The target was a CBS domain-containing protein from Pseudomonadota.

Target sequence: MTIAALCARDVATLPRGATVQDAARLMRARHVGDVVIVGSADSGVPLGILTDRDIAIEVIGQGLAPAQTPVESAMSAPLLTLREDDGVLESLSRMAARGVRRAPVLDRAGRLSGLVSVDDLVPLLARELAKVSVLIRRGQRHEARKTEDTFKDEFVT

Starting binder sequence: GLPIDVEEIKDAVLKNVKGRGIDPAEFKRLLDEEIARLGIPPSEITDDQFHEAYERAKARYRARNPQ

In silico complex, binder last:
Amino acid sequence: MTIAALCARDVATLPRGATVQDAARLMRARHVGDVVIVGSADSGVPLGILTDRDIAIEVIGQGLAPAQTPVESAMSAPLLTLREDDGVLESLSRMAARGVRRAPVLDRAGRLSGLVSVDDLVPLLARELAKVSVLIRRGQRHEARKTEDTFKDEFVT
Amino acid sequence: GLPIDVEEIKDAVLKNVKGRGIDPAEFKRLLDEEIARLGIPPSEITDDQFHEAYERAKARYRARNPQ
Repeated sequence: MTIAALCARDVATLPRGATVQDAARLMRARHVGDVVIVGSADSGVPLGILTDRDIAIEVIGQGLAPAQTPVESAMSAPLLTLREDDGVLESLSRMAARGVRRAPVLDRAGRLSGLVSVDDLVPLLARELAKVSVLIRRGQRHEARKTEDTFKDEFVT
Repeated sequence: GLPIDVEEIKDAVLKNVKGRGIDPAEFKRLLDEEIARLGIPPSEITDDQFHEAYERAKARYRARNPQ
């Protein structure tokens, strides 16, 4: 399973130089909590991620005016970026090591193609852990079930 | 990691640190030194390598400005 299968494809973006107010309006219009800030028009390089929490804490919490605050001032940067063909568990490990909850996803050409968050990945992992929990309970009752018990081999580390 | 546009990402980072109350001129000097220490042509620097330089610059800045 790769990041391409799990990333959100409709990514809200703003160019560098946009304001925090622009980002908040885009978040409201798109019903999202994050916006990817992108660089020069021909590349669309992701430069940072701005979240609703960043606005609340780094802008409003510091008494800054959103309409006069550039998104670069409040965004998370530099970014960890992922590729579409990256593995899910490896990607989670990289995100954890960097302390990030979100990462932009790039296609083979290096263009922004998606956004992944731990919120999107955790339900997948919980479903796999639920399968392991069933296997453990069966072992505690000294019963073995052969259907669906290849779960151990489905994780890649 | 993919090779990055070091100058564009560096410019974005400097605006980011200014917004966090970090002196962008001092931080730029430290960041440029750490990027140079990588010993990698700028066109070949990846996002992971840039992040390594950034973290070293940040640690050095905090050591000189312990607030």

All structures and binding outcomes here were predicted by computation, and none was measured.

## Variant 1

Changing binder glutamate 8 to glutamine, alanine 12 to leucine and arginine 20 to lysine made predicted binding far poorer. No reliable pose emerged. In the first helix, Glu8 had formed a salt bridge with target Arg16, Ala12 had rested against target Leu47, and Arg20 had grazed target Ser73. Lost charge or added bulk could have been responsible. The starting design remained the current lead.

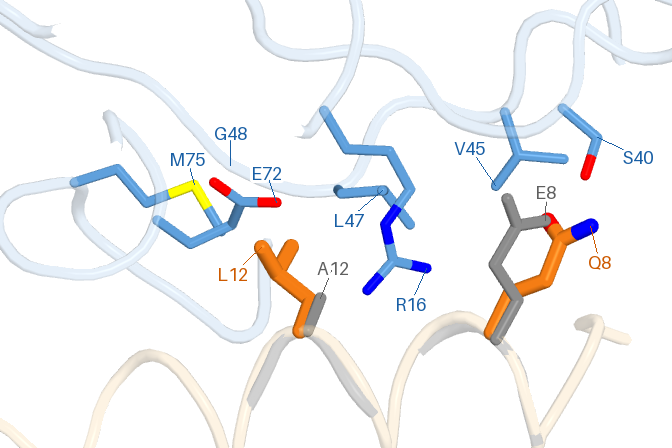
Glutamate 8 to glutamine and alanine 12 to leucine, overlaid on the earlier pose near target Arg16, Ser40 and Leu47, with old side chains gray, new ones orange and target residues blue. Dashes in these pictures mark polar contacts in a single prediction; the discussion ignores those that don't recur across predictions.

## Variant 2

Substituting binder asparagine 16 to methionine and alanine 63 to arginine was a large predicted setback, leaving the placement uncertain. Asn16 had hydrogen-bonded to the backbone of target Glu72 and Met75, whereas Ala63 had no lasting contact. Methionine lacks the amide that made those bonds, so position 16 was the likelier cause.

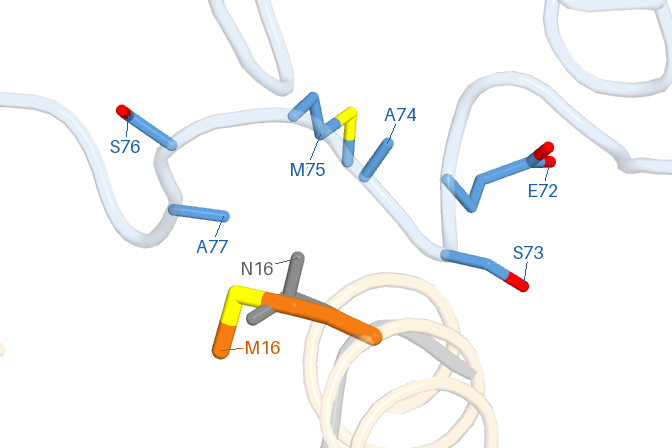
Asparagine 16 to methionine, overlaid on the earlier pose beside target Glu72 and Met75.

## Variant 3

When binder glutamate 8 went to leucine and phenylalanine 50 to tyrosine, predicted affinity fell steeply. No dependable complex was found. Leucine could reproduce neither the salt bridge to target Arg16 nor the hydrogen bond to the target Ser40 backbone. Tyrosine added a hydroxyl to a third-helix ring that had lain against target Pro78. Either change might have hurt.

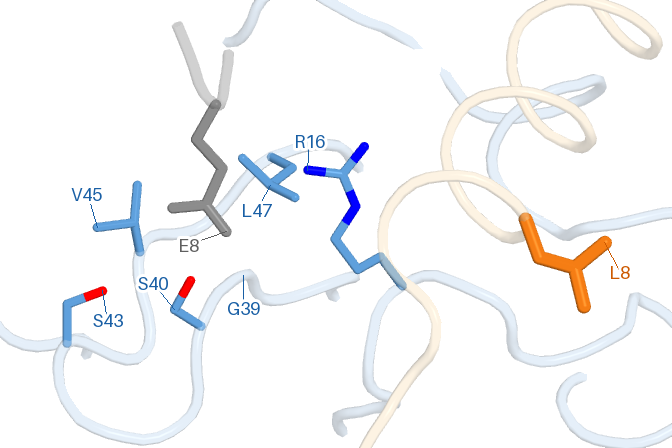
Glutamate 8 to leucine, overlaid on the earlier pose near target Arg16, Ser40 and Leu47.

## Variant 4

The binder with tyrosine 54 changed to asparagine was predicted to associate far less readily than the current lead. It had no convincing pose. Tyr54 had packed against target Pro78, and aromatic faces pair well with proline rings. A small, polar amide presumably could not supply that surface.

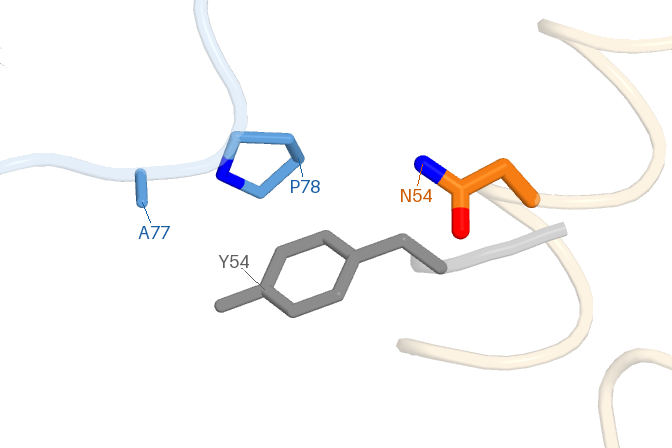
Tyrosine 54 to asparagine, overlaid on the earlier pose beside target Ala77 and Pro78.

## Variant 5

Changing binder lysine 15 to valine improved predicted affinity, and this variant became the current lead. Lys15, in the first helix, had leaned on target Glu72 but held its positive charge near target Arg16. Valine kept the Glu72 contact without that charge, suggesting that the gain came from relieving repulsion.

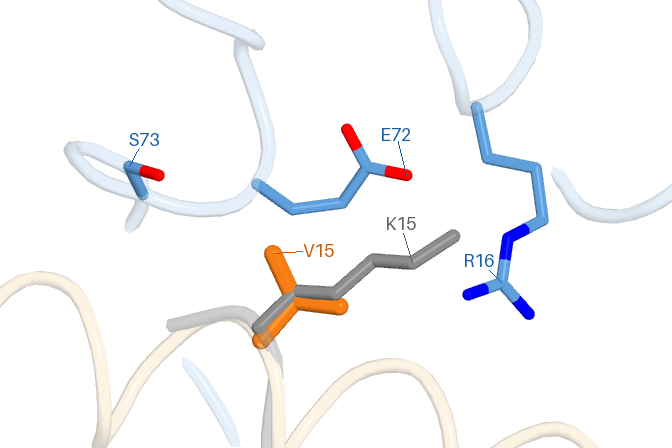
Lysine 15 to valine near target Arg16 and Glu72.

## Variant 6

With binder leucine 2 changed to serine, glutamate 8 to tryptophan and valine 15 to serine, binding was expected to be much poorer. The placement was unresolved. The serines offered less surface where Leu2 had met target Arg83 and Val15 had met target Glu72. Tryptophan put a bulky ring where Glu8 had hydrogen-bonded to target Ser40 and Ser43. These effects could not be separated.

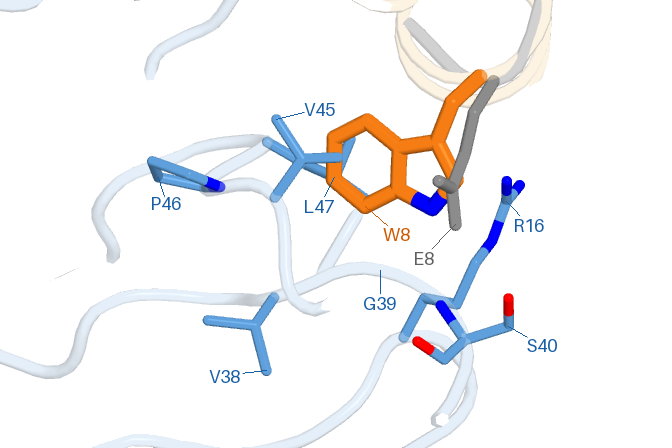
Glutamate 8 to tryptophan, overlaid on the earlier pose near target Gly39, Ser40 and Leu47.

## Variant 7

Substituting binder leucine 2 to proline and aspartate 47 to glutamine was a predicted improvement, and both were carried forward. Pro2, in the N-terminal loop, still lay against target Arg83. Gln47, in the third helix, preserved the hydrogen bonds to target Thr81 and its backbone but gave up a salt bridge with target Arg94. The contacts did not explain the gain.

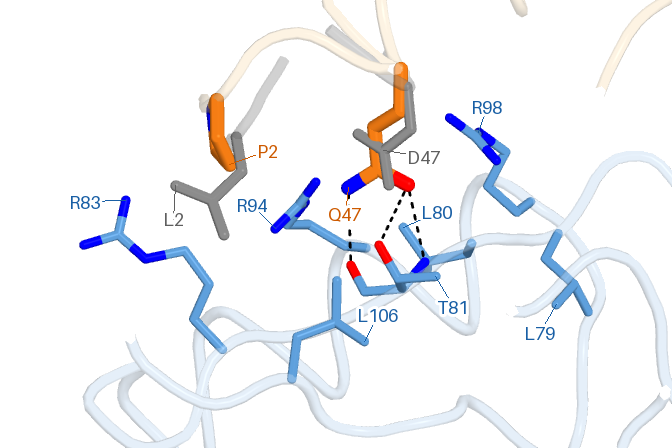
Aspartate 47 to glutamine and leucine 2 to proline near target Thr81, Arg83 and Arg94.

## Variant 8

When binder aspartate 11 went to glycine, phenylalanine 50 to glutamine and histidine 51 to leucine, predicted affinity fell. Gly11, like the aspartate, only skimmed target Arg16. Gln50 lost its hold on target Pro78. Leu51 nestled against target Pro78, Leu80 and Arg98 but lacked the histidine's hydrogen bond to Arg98. Binder Gln47 gained contacts with target Leu80 and Arg94, apparently too little to offset the losses or glycine's tendency to loosen a helix.

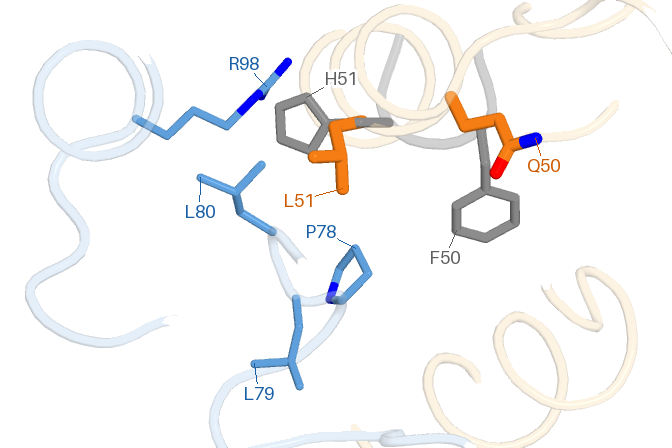
Histidine 51 to leucine and phenylalanine 50 to glutamine near target Pro78, Leu80 and Arg98.

## Variant 9

The binder carrying asparagine 16 to serine, glycine 19 to leucine and glutamine 47 to valine was predicted to associate much less readily. No pose could be trusted. Serine may have been too short to reach the backbone of target Glu72 and Met75, and valine had no polar group for target Thr81. Leucine also added bulk near target Gln62 and Ser73.

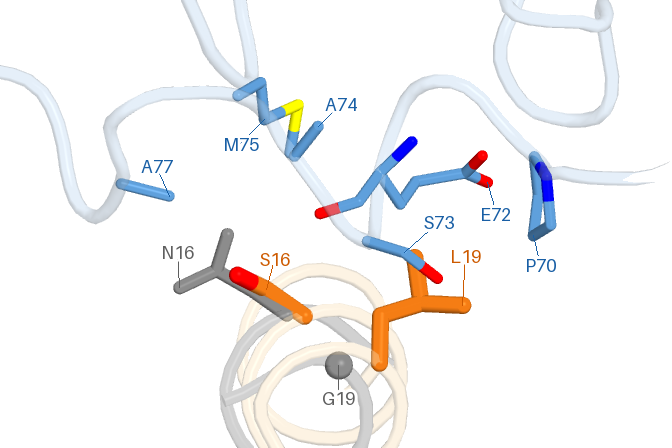
Asparagine 16 to serine and glycine 19 to leucine, overlaid on the earlier pose near target Glu72, Ser73 and Met75.

## Variant 10

Changing binder isoleucine 9 to histidine and histidine 51 to tyrosine lowered predicted affinity. The binder adopted a different pose. Ile9 had brushed target Leu47, but His9 lay against target Arg98. Tyr51 left Arg98, packing against target Leu47 and Pro78 and hydrogen-bonding to the backbone of target Leu47 and Leu79. The rearranged interface seemed a poorer fit.

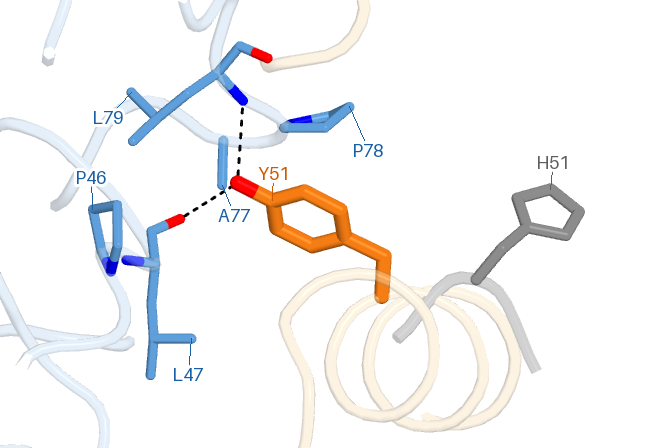
Histidine 51 to tyrosine near target Leu47, Pro78 and Leu79, with the old binder overlaid on the new pose.

## Variant 11

With binder glutamate 8 changed to aspartate, valine 15 to arginine and phenylalanine 50 to leucine, expected binding was far poorer. No settled complex resulted. Aspartate kept its charge but had less reach toward target Ser40. Arginine probably returned positive charge to the vicinity of target Arg16, and leucine removed an aromatic partner of target Pro78. Each was a plausible liability.

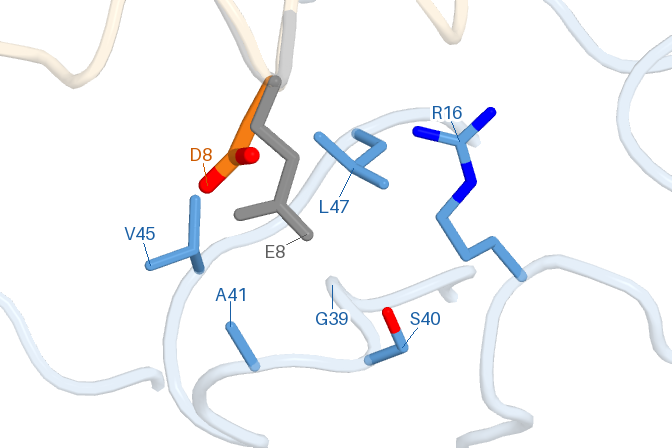
Glutamate 8 to aspartate, overlaid on the earlier pose near target Arg16, Ser40 and Leu47.

## Variant 12

Binder isoleucine 9 to histidine, on its own, was a large predicted setback. His9 pressed more fully against target Leu47, and smaller gains included a hydrogen bond from binder Gln47 to the target Leu79 backbone. However, Gln47 lost its bonds to target Thr81, and binder Asn16 left target Ala77. In this background, the ring apparently unsettled other parts of the interface.

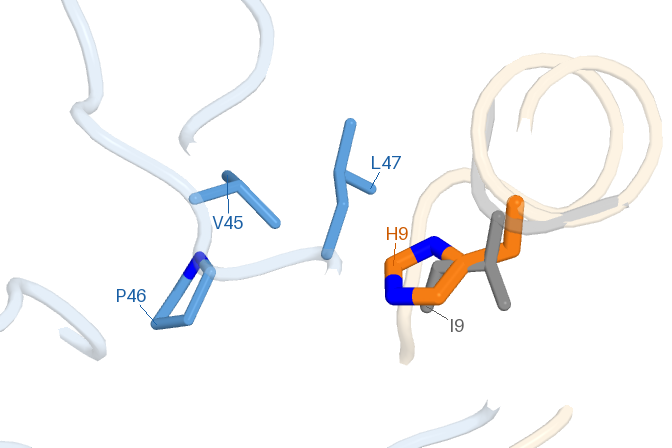
Isoleucine 9 to histidine beside target Val45, Pro46 and Leu47.

## Variant 13

When binder histidine 51 went to aspartate, predicted affinity dropped sharply. His51 had both packed against and hydrogen-bonded to target Arg98. Despite its complementary charge, Asp51 only grazed target Arg98, Pro78 and Leu79, and binder Gln47 lost its bonds to target Thr81. The site seemed to need size and packing more than negative charge.

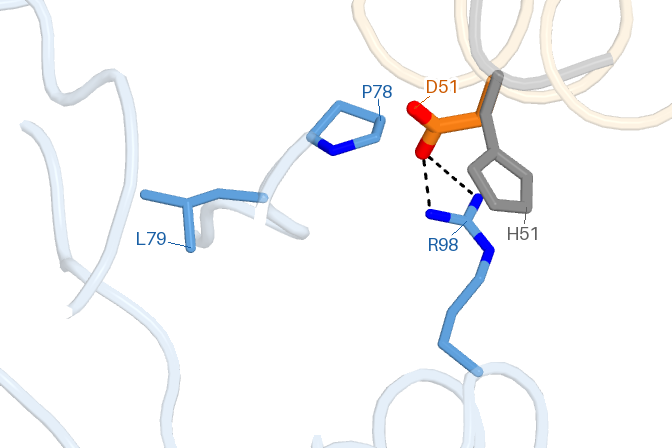
Histidine 51 to aspartate near target Pro78, Leu79 and Arg98.

## Variant 14

The binder combining isoleucine 9 to histidine, aspartate 11 to glutamate and histidine 51 to tyrosine was predicted to associate more readily and became the current lead. His9 rested on target Val45 and Leu47, while Tyr51 spread across target Pro78, Leu79, Leu80 and Arg98. Glu11 formed a salt bridge with target Arg16, which the shorter aspartate had scarcely reached. Binder Pro2, Ile4 and Glu8 gained packing, although Gln47 released target Thr81 and Asn16 left target Ala77.

Only Glu11 distinguished this sequence from variant 10, so it made the difference in this background. Its salt bridge may have anchored a pose in which both new rings fitted.

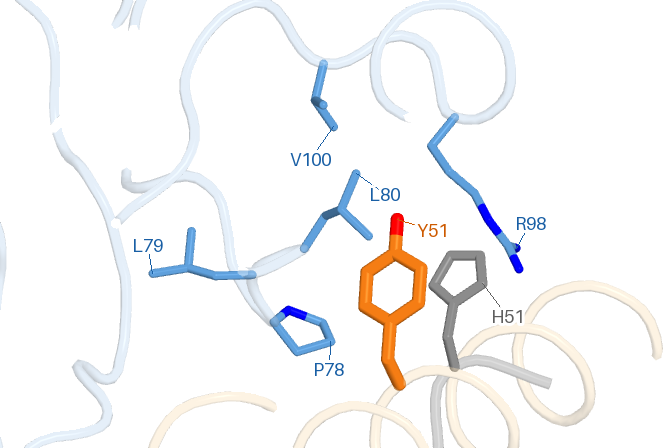
Histidine 51 to tyrosine near target Pro78, Leu79, Leu80 and Arg98.

## Variant 15

Changing binder glycine 1 to tryptophan, histidine 9 to phenylalanine and aspartate 48 to glutamine brought a steep decline in predicted affinity. Trp1 made broad new contact around target Arg83 and Leu106, Phe9 stayed on target Val45 and Leu47, and position 48 remained peripheral. However, binder Ile4 and Gln47 lost target Val45, and binder Ala12 lost target Leu47. Packing at the terminus may have come at the expense of this hydrophobic patch.

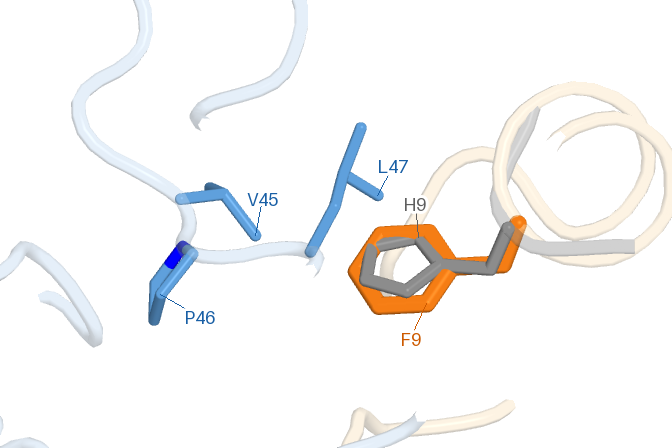
Histidine 9 to phenylalanine beside target Val45, Pro46 and Leu47.

## Variant 16

With binder glycine 19 changed to valine, aspartate 48 to leucine and glutamate 55 to methionine, binding was expected to be much poorer. Val19 packed against target Ser73, binder Gln47 gained contact with target Thr81, and Leu48 just reached target Leu80. Met55 lost the glutamate's salt bridge with target Arg98 and made no replacement contact. That loss was a plausible cause, though it was not tested alone.

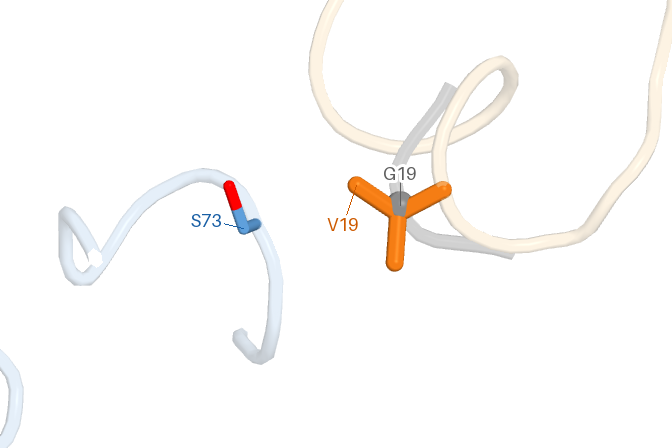
Glycine 19 to valine beside target Ser73.

## The resulting design

Variant 14 was the best design overall, with a confidently modelled interface and far better predicted binding than the start. It carried Pro2, His9, Glu11, Val15, Gln47 and Tyr51.

Final binder sequence: GPPIDVEEHKEAVLVNVKGRGIDPAEFKRLLDEEIARLGIPPSEITQDQFYEAYERAKARYRARNPQ

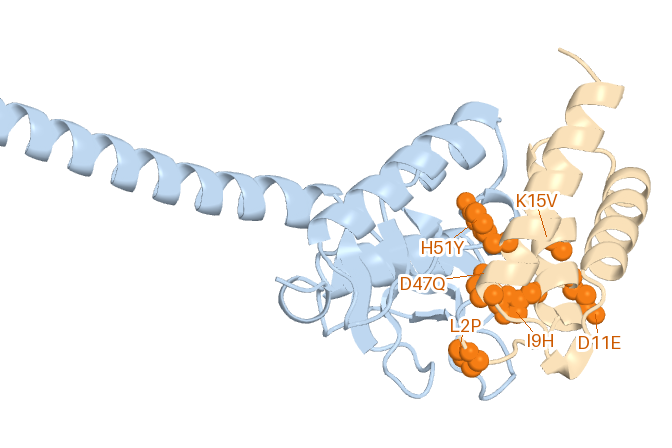
The whole final complex, with the target pale blue, the binder pale orange and side chains that differ from the start as orange spheres.

## What the target favored

Along the binder's first helix, the predictions favored glutamates at positions 8 and 11 to engage target Arg16, with uncharged valine at 15. Asn16 and Arg20 of the binder supplied hydrogen bonds to the target backbone between Glu72 and Met75. Binder Ile4, His9 and Ala12 covered the patch formed by target Val45 and Leu47, although His9 was favored only in company with Glu11 and Tyr51.

Along the third helix, the predictions favored aromatic rings at binder positions 50, 51 and 54 around target Pro78. Binder Gln47 hydrogen-bonded to the target Leu79 backbone, and binder Glu55 paired with target Arg98.

The clearest things to avoid were positive charge at binder position 15, a small polar side chain at 51 or 54, and histidine at 9 on its own. Every variant that replaced binder Glu8, Asn16, Phe50 or Glu55 also fared worse in the predictions, though always alongside other substitutions.